User: The target is a PTS EIIA type-2 domain-containing protein from Thermodesulfobacteriota, and the binder is a minibinder of 91 residues.
Target sequence: MKIRDLLLENCFFVDINVKDKWHFFKEIAECIAKEINLPAEKIEKALVERERLGTTAVGGGIAIPHSRLEGLEKIVIAVALSRQGFYFESLDKKPVHLVFVVLAPENESSLYLKTLAQLARILKQEDIKKRLINAQNIQEFKEVLAEVDREY
Starting binder sequence: EEEEEEEEEILKKLVKKVLKFLKKNGNEELKEQLEELEKEKFSFETIIIFLVRNGDILKDVVKKFLSEEIFGSDGASRIVREILIEYILDQ

Predicted structure:
């Protein structure tokens, strides 16, 4: 399995325009709901409930919101870029420009943890991170990923 | 479903062991980062992200943890061991 195989291609935002992370969760949940045939409210609630436990912004302009989701059949990833950035309450107080939303079935602990670890490994690489943030479309984004996306 | 709940509980216990070990054996910079992380509620997902993000400063502590910890053969124990080895030590 590779990160690129989990991307919801119809939920890739090149430049999302949202006020803050709470508005982001509403918008991304509506898009994801269409792709996986689950209610948008359920997706938003899962992401919001996880985020209320503590920010999923990991610093350096990145957030990795994540939650388990009842009724989901496989791990999915939705990607949003924001050229101006928006507030995600990151501990480094910087706006977030790249978001990986990770949703997992309740019974996929191994793949779920490995997916989050793979994202963290990829995004630790500053050159790759900057190129992902500056991608002009999903094809370019996936090409950058392919340079470092490993089978797991 | 009972099998899945048992794995989840084992995973939570292993993550707590990793956190305890990091606090005991980390340098002052690591302890400061753990204090910031503790202001957020811990989850095993958040800990995995933290461990991989900080892999460069954690390598020696993770090597020590792996040399001292006896892992069970269950799926949860294997998952944690794989992540520590593959994503921190070999990366």
């Amino acid at each position: 399995m590779k990160i690129r195989d989990l991307l919801l291609e119809n939920c890739f935002f090149v430049d999302i325009n949202v006020k803050d992370k709470w508005h982001f969760f509403k918008e991304i949940a509506e898009c994801i709901a269409k792709e996986i045939n689950l209610p948008a409210e359920k997706i938003e609630k899962a992401l919001v409930e996880r985020e209320r436990l503590g920010t999923t912004a990991v610093g350096g302009g990145i957030a990795i919101p994540h939650s388990r989701l009842e009724g989901l059949e496989k791990i999915v990833i939705a990607v949003a870029l924001s050229r101006q950035g928006f507030y995600f309450e990151s501990l480094d107080k910087k706006p977030v420009h790249l978001v990986f939303v990770v949703l997992a079935p309740e019974n996929e602990s191994s793949l779920y943890l490995k997916t989050l670890a793979q994202l963290a490994r990829i995004l630790k690489q500053e050159d790759i991170k900057k190129r992902l943030i500056n991608a002009q479309n999903i094809q370019e984004f996936k090409e950058v990923l392919a340079e470092v996306d490993r089978e797991y | 479903e009972e099998e899945e709940e048992e794995e989840e509980e084992i995973l939570k216990k292993l993550v707590k062991k990793v956190l305890k070990f990091l606090k005991k054996n980390g340098n002052e910079e690591l302890k400061e980062q753990l204090e910031e992380l503790e202001k957020e509620k811990f989850s095993f997902e958040t800990i995995i992200i933290f461990l991989v993000r900080n892999g460069d400063i954690l390598k020696d502590v993770v090597k020590k943890f792996l040399s001292e910890e006896i892992f069970g053969s269950d799926g949860a124990s294997r998952i944690v061991r794989e992540i520590l080895i593959e994503y921190i030590l070999d990366q």
What kind of protein is this, and what does the binder sit on?

Model: EIIA domains pass phosphate along the bacterial system that imports and phosphorylates sugars. The site is built mainly from one target helix, running from Ser109 to Lys124, with the loops around Gly54 to Gly59 and Ile64 beside it. Its middle is greasy: Leu113, Leu116 and Ala117, with Val58 and Ile64 nearby. Around that lie basic residues, namely Arg50, Lys114, Arg121, Lys124 and Arg150. The binder covers this surface with four helices. Everything here is computed: models generate the interfaces, binding effects are predicted from them, and nothing has been measured.

User: Begin with R53F, in helix 3 of the binder. What does the arginine do there, and what happens with phenylalanine?

Model: In the starting design, the binder's Arg53 lies against the target's Val58 and its side chain hydrogen-bonds to that residue's backbone. The replacement gives up both the charge and that bond. Predicted binding is greatly improved, so R53F is carried forward into the parent sequence. Phe53 rests on Val58, Gly59, Leu123 and the Lys124 side chain. A likely reason is that a flat, greasy ring suits this mostly nonpolar pocket, while an arginine sits close to the like-charged Lys124.

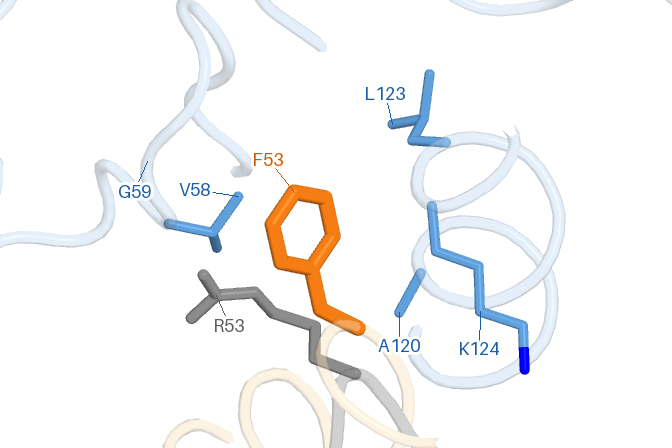
Close-up of R53F, with the old side chain in gray, the new one in orange and the target's Val58, Gly59, Ala120, Leu123 and Lys124 in blue. Dashes in these pictures mark polar contacts in a single prediction; only those that persist from model to model count as bonds in the text.

User: Next is K41M, in the loop before helix 3. Does a greasy side chain help there too?

Model: Lys41 of the binder makes only slight contact with the target's Leu53. With methionine, predicted binding is unchanged, and the parent sequence keeps its lysine. Met41 does settle more firmly against Leu53, as one would expect of two nonpolar side chains. The gain is probably too small, at a single residue, to shift the prediction.

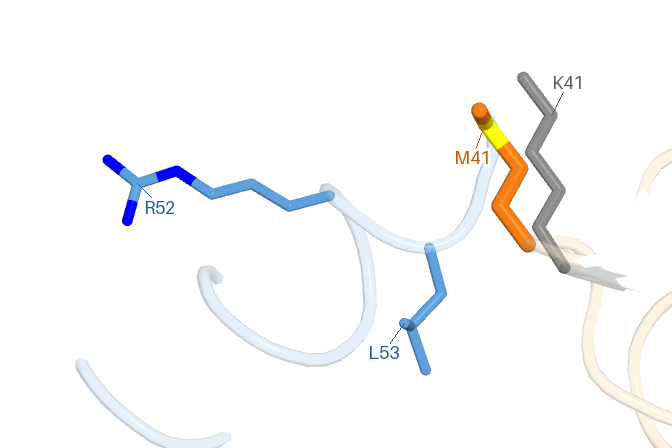
Close-up of K41M beside the target's Arg52 and Leu53.

User: Now Y87F, near the end of helix 4. It removes just one hydroxyl. What was the tyrosine touching?

Model: The ring of Tyr87 lies on the target's Ala117, Gln118 and Arg121, and no hydrogen bond from its hydroxyl is seen. This replacement is predicted to be advantageous, and Y87F joins R53F in the parent sequence. Phe87 keeps those three contacts and adds Lys114 and Tyr152. Elsewhere in the binder, Phe42 now meets Thr55, Ile49 meets Ile64 and Ile79 meets Ser109. Perhaps a hydroxyl without a partner is better left out of a contact made mostly by the ring.

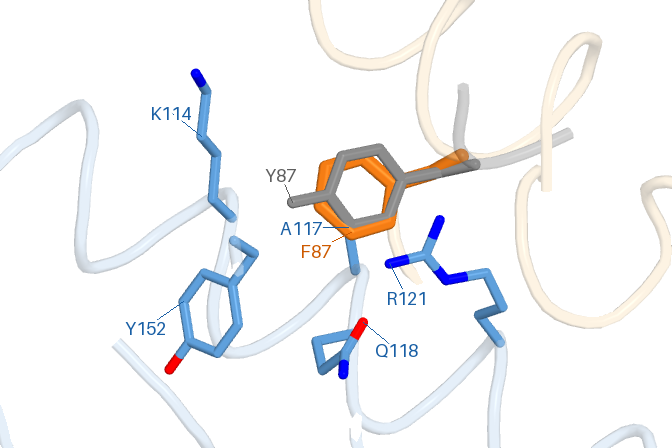
Close-up of Y87F with the target's Lys114, Ala117, Gln118, Arg121 and Tyr152.

User: One residue earlier there is E86W, which swaps an acid for a large aromatic. What is at stake?

Model: Glu86 forms a salt bridge with the target's Lys114, and its backbone hydrogen-bonds to Arg121. In the model with tryptophan, predicted binding is reduced, so Glu86 stays. Trp86 leans on Arg150 instead, and both earlier interactions are gone. Phe42 also loses Gly54 and Thr55, and Ile83 loses Leu113. The simplest inference is that a neutral, bulky ring cannot replace an acid's attraction to Lys114.

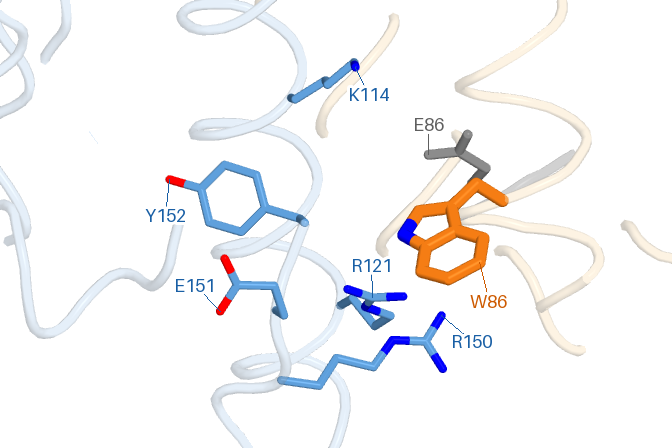
Close-up of E86W with the target's Lys114, Arg121, Arg150, Glu151 and Tyr152.

User: Consider E82P, also in helix 4. Proline is an unusual guest in a helix. What does the glutamate do?

Model: Glu82 makes a salt bridge with the target's Lys114. Despite the loss of that charge, predicted binding is unchanged; the parent sequence still carries glutamate. Pro82 has no lasting contact with the target. Leu11 loses Leu113 and Phe42 loses Gly54 and Thr55, while Gln33 gains Leu91, Asp56 lies against Lys124, and Asp90 pairs with Arg121. Glu86 still holds Lys114, which may be why the missing acid costs so little. Proline usually disturbs a helix, though, and the contacts do not explain why it is tolerated here.

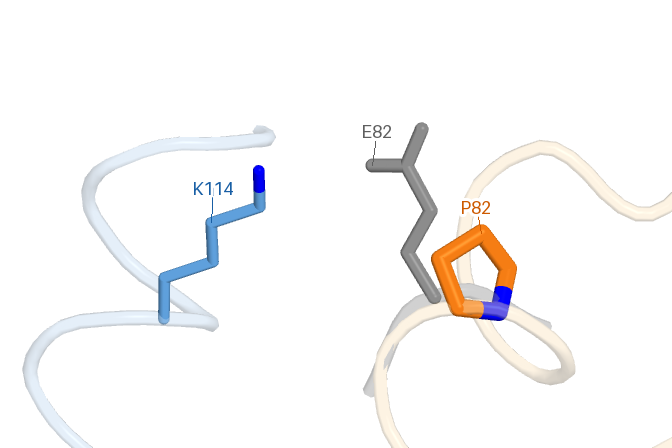
Close-up of E82P with the target's Lys114.

User: What about E36T, in helix 2, trading a charged side chain for a smaller, neutral one?

Model: Glu36 rests against the target's Leu91, away from the main helix of the site. Threonine is predicted to be tolerated, with no change in binding, and it is not carried forward. Thr36 no longer reaches the target steadily. Phe42 loses Thr55 and Ile49 loses Ile64, while Glu82 now lies against Lys114. An acid gains little from a greasy leucine, so losing that contact is plausibly cheap.

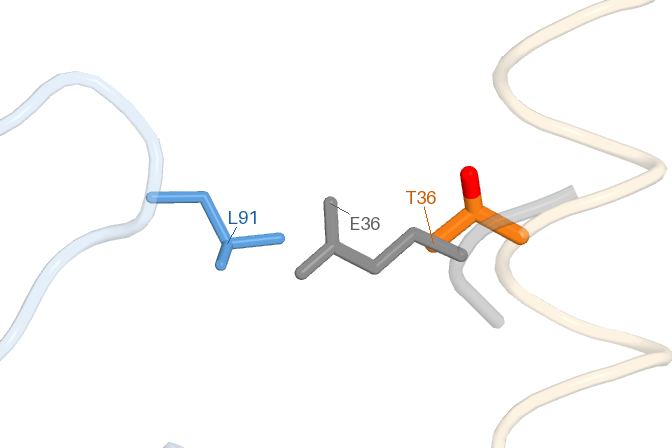
Close-up of E36T with the target's Leu91.

User: Near the start of helix 1, E4A trims a glutamate to a methyl group. Is that glutamate doing anything?

Model: It touched the target's Asn107 in the starting design, but in the parent sequence it has no steady contact. The prediction for alanine is no change, and Glu4 is retained. Ala4 does not touch the target either, and the one contact lost is Phe42 with Thr55. A side chain with no partner has little to lose by being shortened.

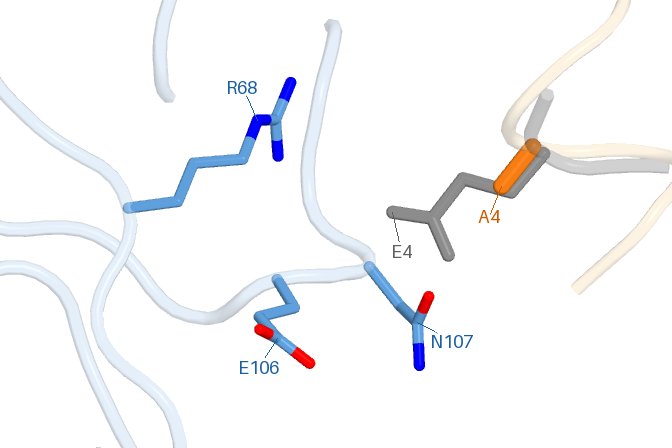
Close-up of E4A near the target's Arg68, Glu106 and Asn107.

User: Back at position 82, E82D keeps the acid but shortens it by one carbon. Does the length matter?

Model: Apparently not much. The glutamate's salt bridge to the target's Lys114 is the interaction in question, and predicted binding stays level when aspartate takes over. The parent sequence is left as it was. Asp82 makes the same salt bridge, as its matching charge would suggest. Since proline at this position also leaves the prediction level, the acid looks acceptable here but not essential.

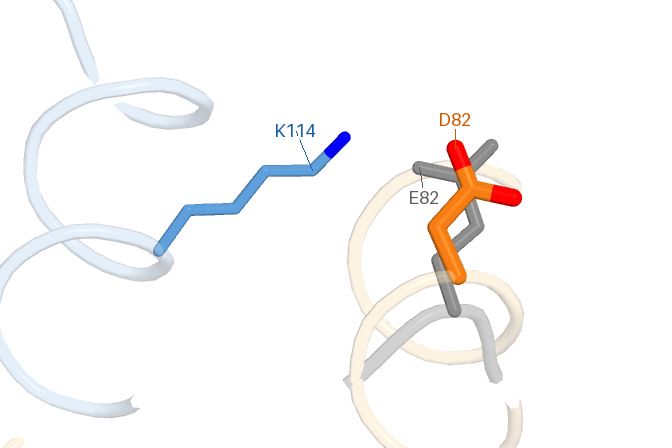
Close-up of E82D with the target's Lys114.

User: I83K puts a charged side chain next door. What does the isoleucine face?

Model: Ile83 lies on the target's Leu113, in the greasy middle of the site. The lysine replacement is predicted to be severely damaging, and Ile83 stays. Lys83 still touches Leu113, so the contact itself survives, but a charged group is a poor match for a greasy surface. The rest of the interface shifts as well: Leu11 loses Leu113 and Phe42 loses Gly54 and Thr55, while Gln33 picks up Leu91 and Glu40 picks up Gly54.

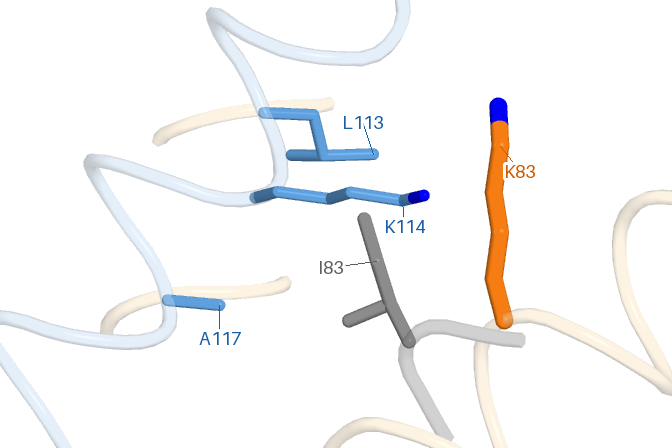
Close-up of I83K with the target's Leu113, Lys114 and Ala117.

User: L11Q, in helix 1, makes a greasy position polar without adding charge. What does Leu11 touch?

Model: The target's Leu113 again, from another of the binder's helices. Predicted binding is reduced with glutamine, and the parent sequence keeps leucine. Gln11 finds no steady contact, Ile48 loses Leu113, and Ile79 loses both Ser109 and Leu113. A polar amide probably suits this nonpolar surface less well than leucine does.

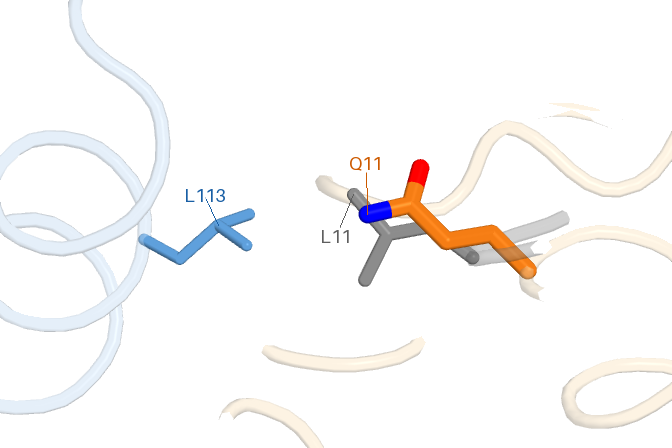
Close-up of L11Q with the target's Leu113.

User: At the far end of helix 4, D90E lengthens an acid near the basic edge of the target. Could it reach further?

Model: Asp90 only grazes the target's Arg150. The longer acid leaves predicted binding unchanged, and aspartate remains in the parent sequence. Glu90 makes no steady contact, so the extra length gains no partner. With so little contact before or after, a flat result is unsurprising.

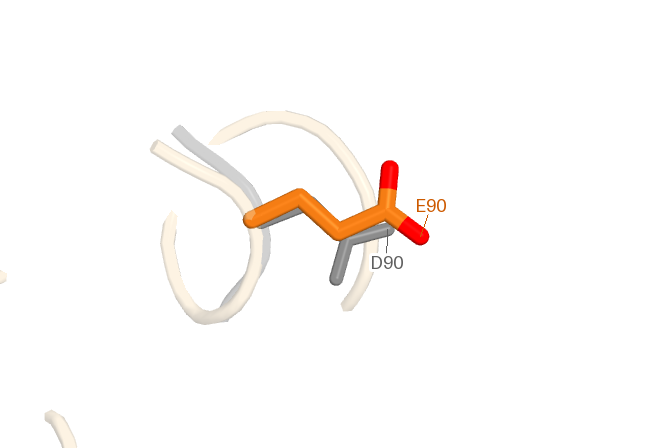
Close-up of D90E, where no target residue is close enough to be drawn.

User: Position 4 again, this time E4K, which reverses the charge. Is there anything for a lysine to pair with?

Model: There is an acid nearby, the target's Glu106, although Glu4 itself has no steady contact. Even so, predicted binding is unchanged, and E4K is not adopted. Lys4 forms a salt bridge with Glu106 and its side chain hydrogen-bonds to that residue's backbone, but it also sits near the like-charged Arg68. The attraction and the repulsion may roughly cancel. Phe42 loses Thr55 here too.

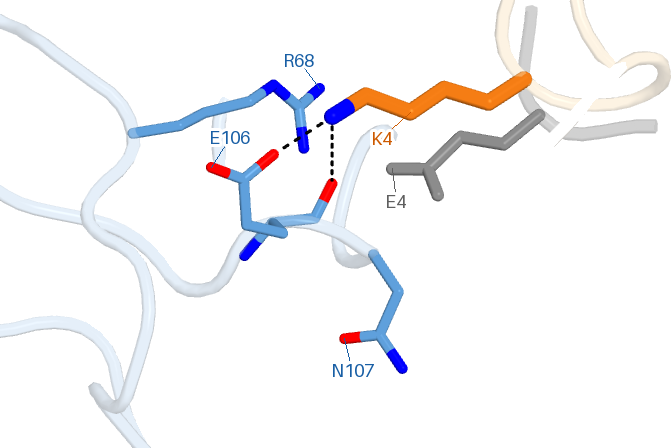
Close-up of E4K with the target's Arg68, Glu106 and Asn107.

User: And E4I, a greasy side chain at that same place?

Model: Starting from the same unattached glutamate, isoleucine is likewise predicted to be tolerated, with no gain, and Glu4 stays. Ile4 has no steady contact. Leu11 loses Leu113 and Phe42 loses Gly54 and Thr55, while Gln33 gains Leu91. Alanine, lysine and isoleucine all leave the prediction level, which suggests that this position lies at the margin of the interface.

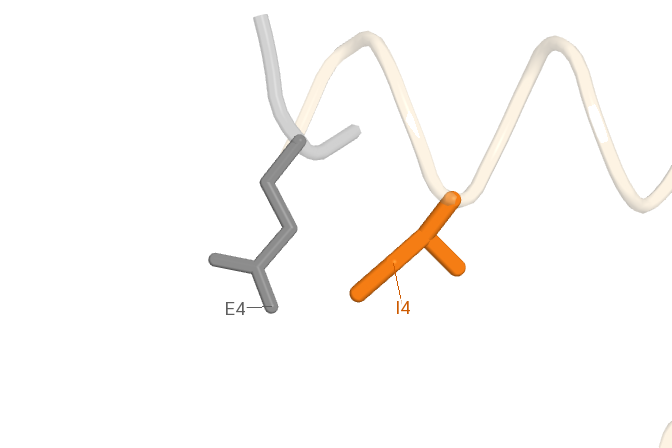
Close-up of E4I, with the old binder laid onto the new pose and no target residue close enough to be drawn.

User: D56I, in helix 3, exchanges an acid for a greasy side chain. What does the aspartate hold?

Model: Asp56 forms a salt bridge with the target's Lys124. Replacing it is predicted to be damaging, so aspartate is kept. Ile56 only skims Lys124, and further off Leu11 loses Leu113 while Ile79 loses Ser109 and Leu113. The likely reason is the lost charge pairing, since isoleucine offers the lysine no opposite charge.

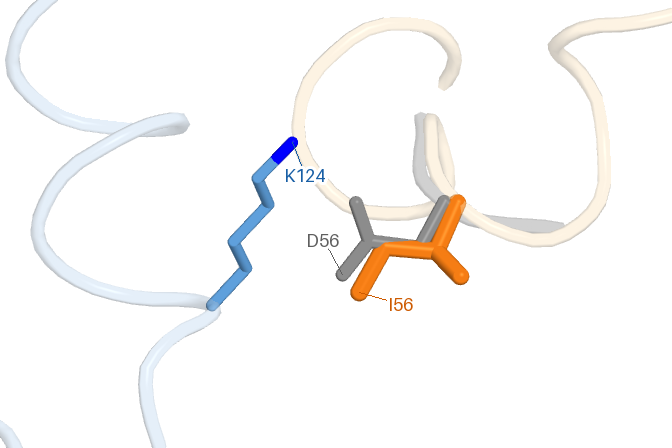
Close-up of D56I with the target's Lys124.

User: Q91E changes the binder's last residue to an acid. With so many basic residues nearby, does the charge help?

Model: Gln91 hydrogen-bonds to the target's Lys124. Predicted binding is unchanged with glutamate, and the parent sequence retains glutamine. Glu91 has no steady contact, and Glu86 loses its salt bridge with Lys114. In return, Asp90 pairs with Arg121 and Arg150, and Glu82 lies against Lys114. These gains and losses may offset one another, though the contacts do not settle it.

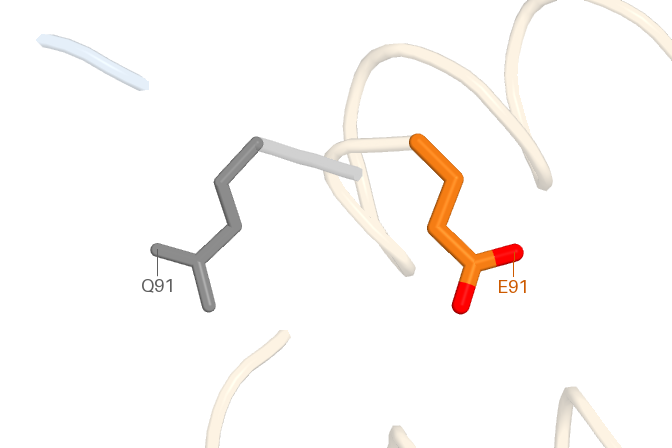
Close-up of Q91E, with the old binder laid onto the new pose and no target residue close enough to be drawn.

User: Which sequence comes out ahead, and what does this target want from a binder?

Model: The strongest prediction belongs to the design carrying R53F and Y87F together, with binding predicted to be far better than for the starting design.
Final binder sequence: EEEEEEEEEILKKLVKKVLKFLKKNGNEELKEQLEELEKEKFSFETIIIFLVFNGDILKDVVKKFLSEEIFGSDGASRIVREILIEFILDQ

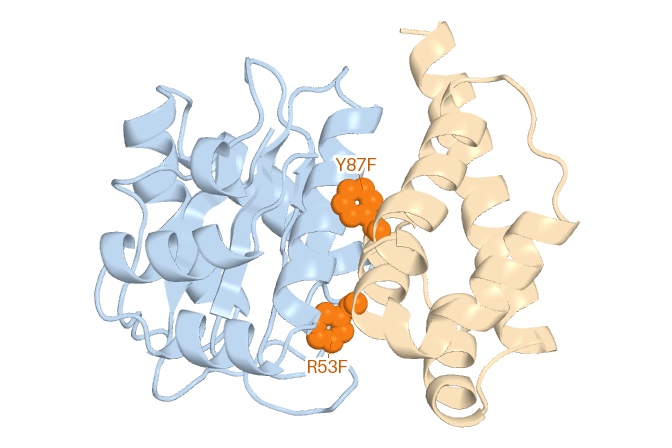
The whole final complex, with the target in pale blue, the binder in pale orange and the side chains that differ from the start as orange spheres.

User: How would you sum up the lessons, position by position?

Model: The predictions favor greasy side chains over the middle of the site. Leu11 and Ile83 both meet the target's Leu113; glutamine at 11 is predicted to weaken binding, and lysine at 83 to weaken it severely. Phe44, Ile48, Ile49, Val52 and Ile79 help cover the same region, but no replacement tests them.

Aromatic rings are favored at 53, against Val58, Leu123 and Lys124, and at 87, against Lys114, Ala117, Gln118, Arg121 and Tyr152. At 87, phenylalanine is preferred to tyrosine.

Around the rim, acids suit the basic residues, though not equally everywhere. Asp56 facing Lys124 and Glu86 facing Lys114 appear worth keeping, although each was tested with only one replacement and other contacts shifted too. At 82 an acid is optional, since even proline is tolerated in the model.

Positions 4, 36, 41, 90 and 91 tolerate the replacements tried, so they offer freedom rather than an obvious route to stronger predicted binding. What the predictions advise against is a polar or charged side chain facing Leu113, and giving up the acids at 56 and 86 for greasy or bulky neutral groups.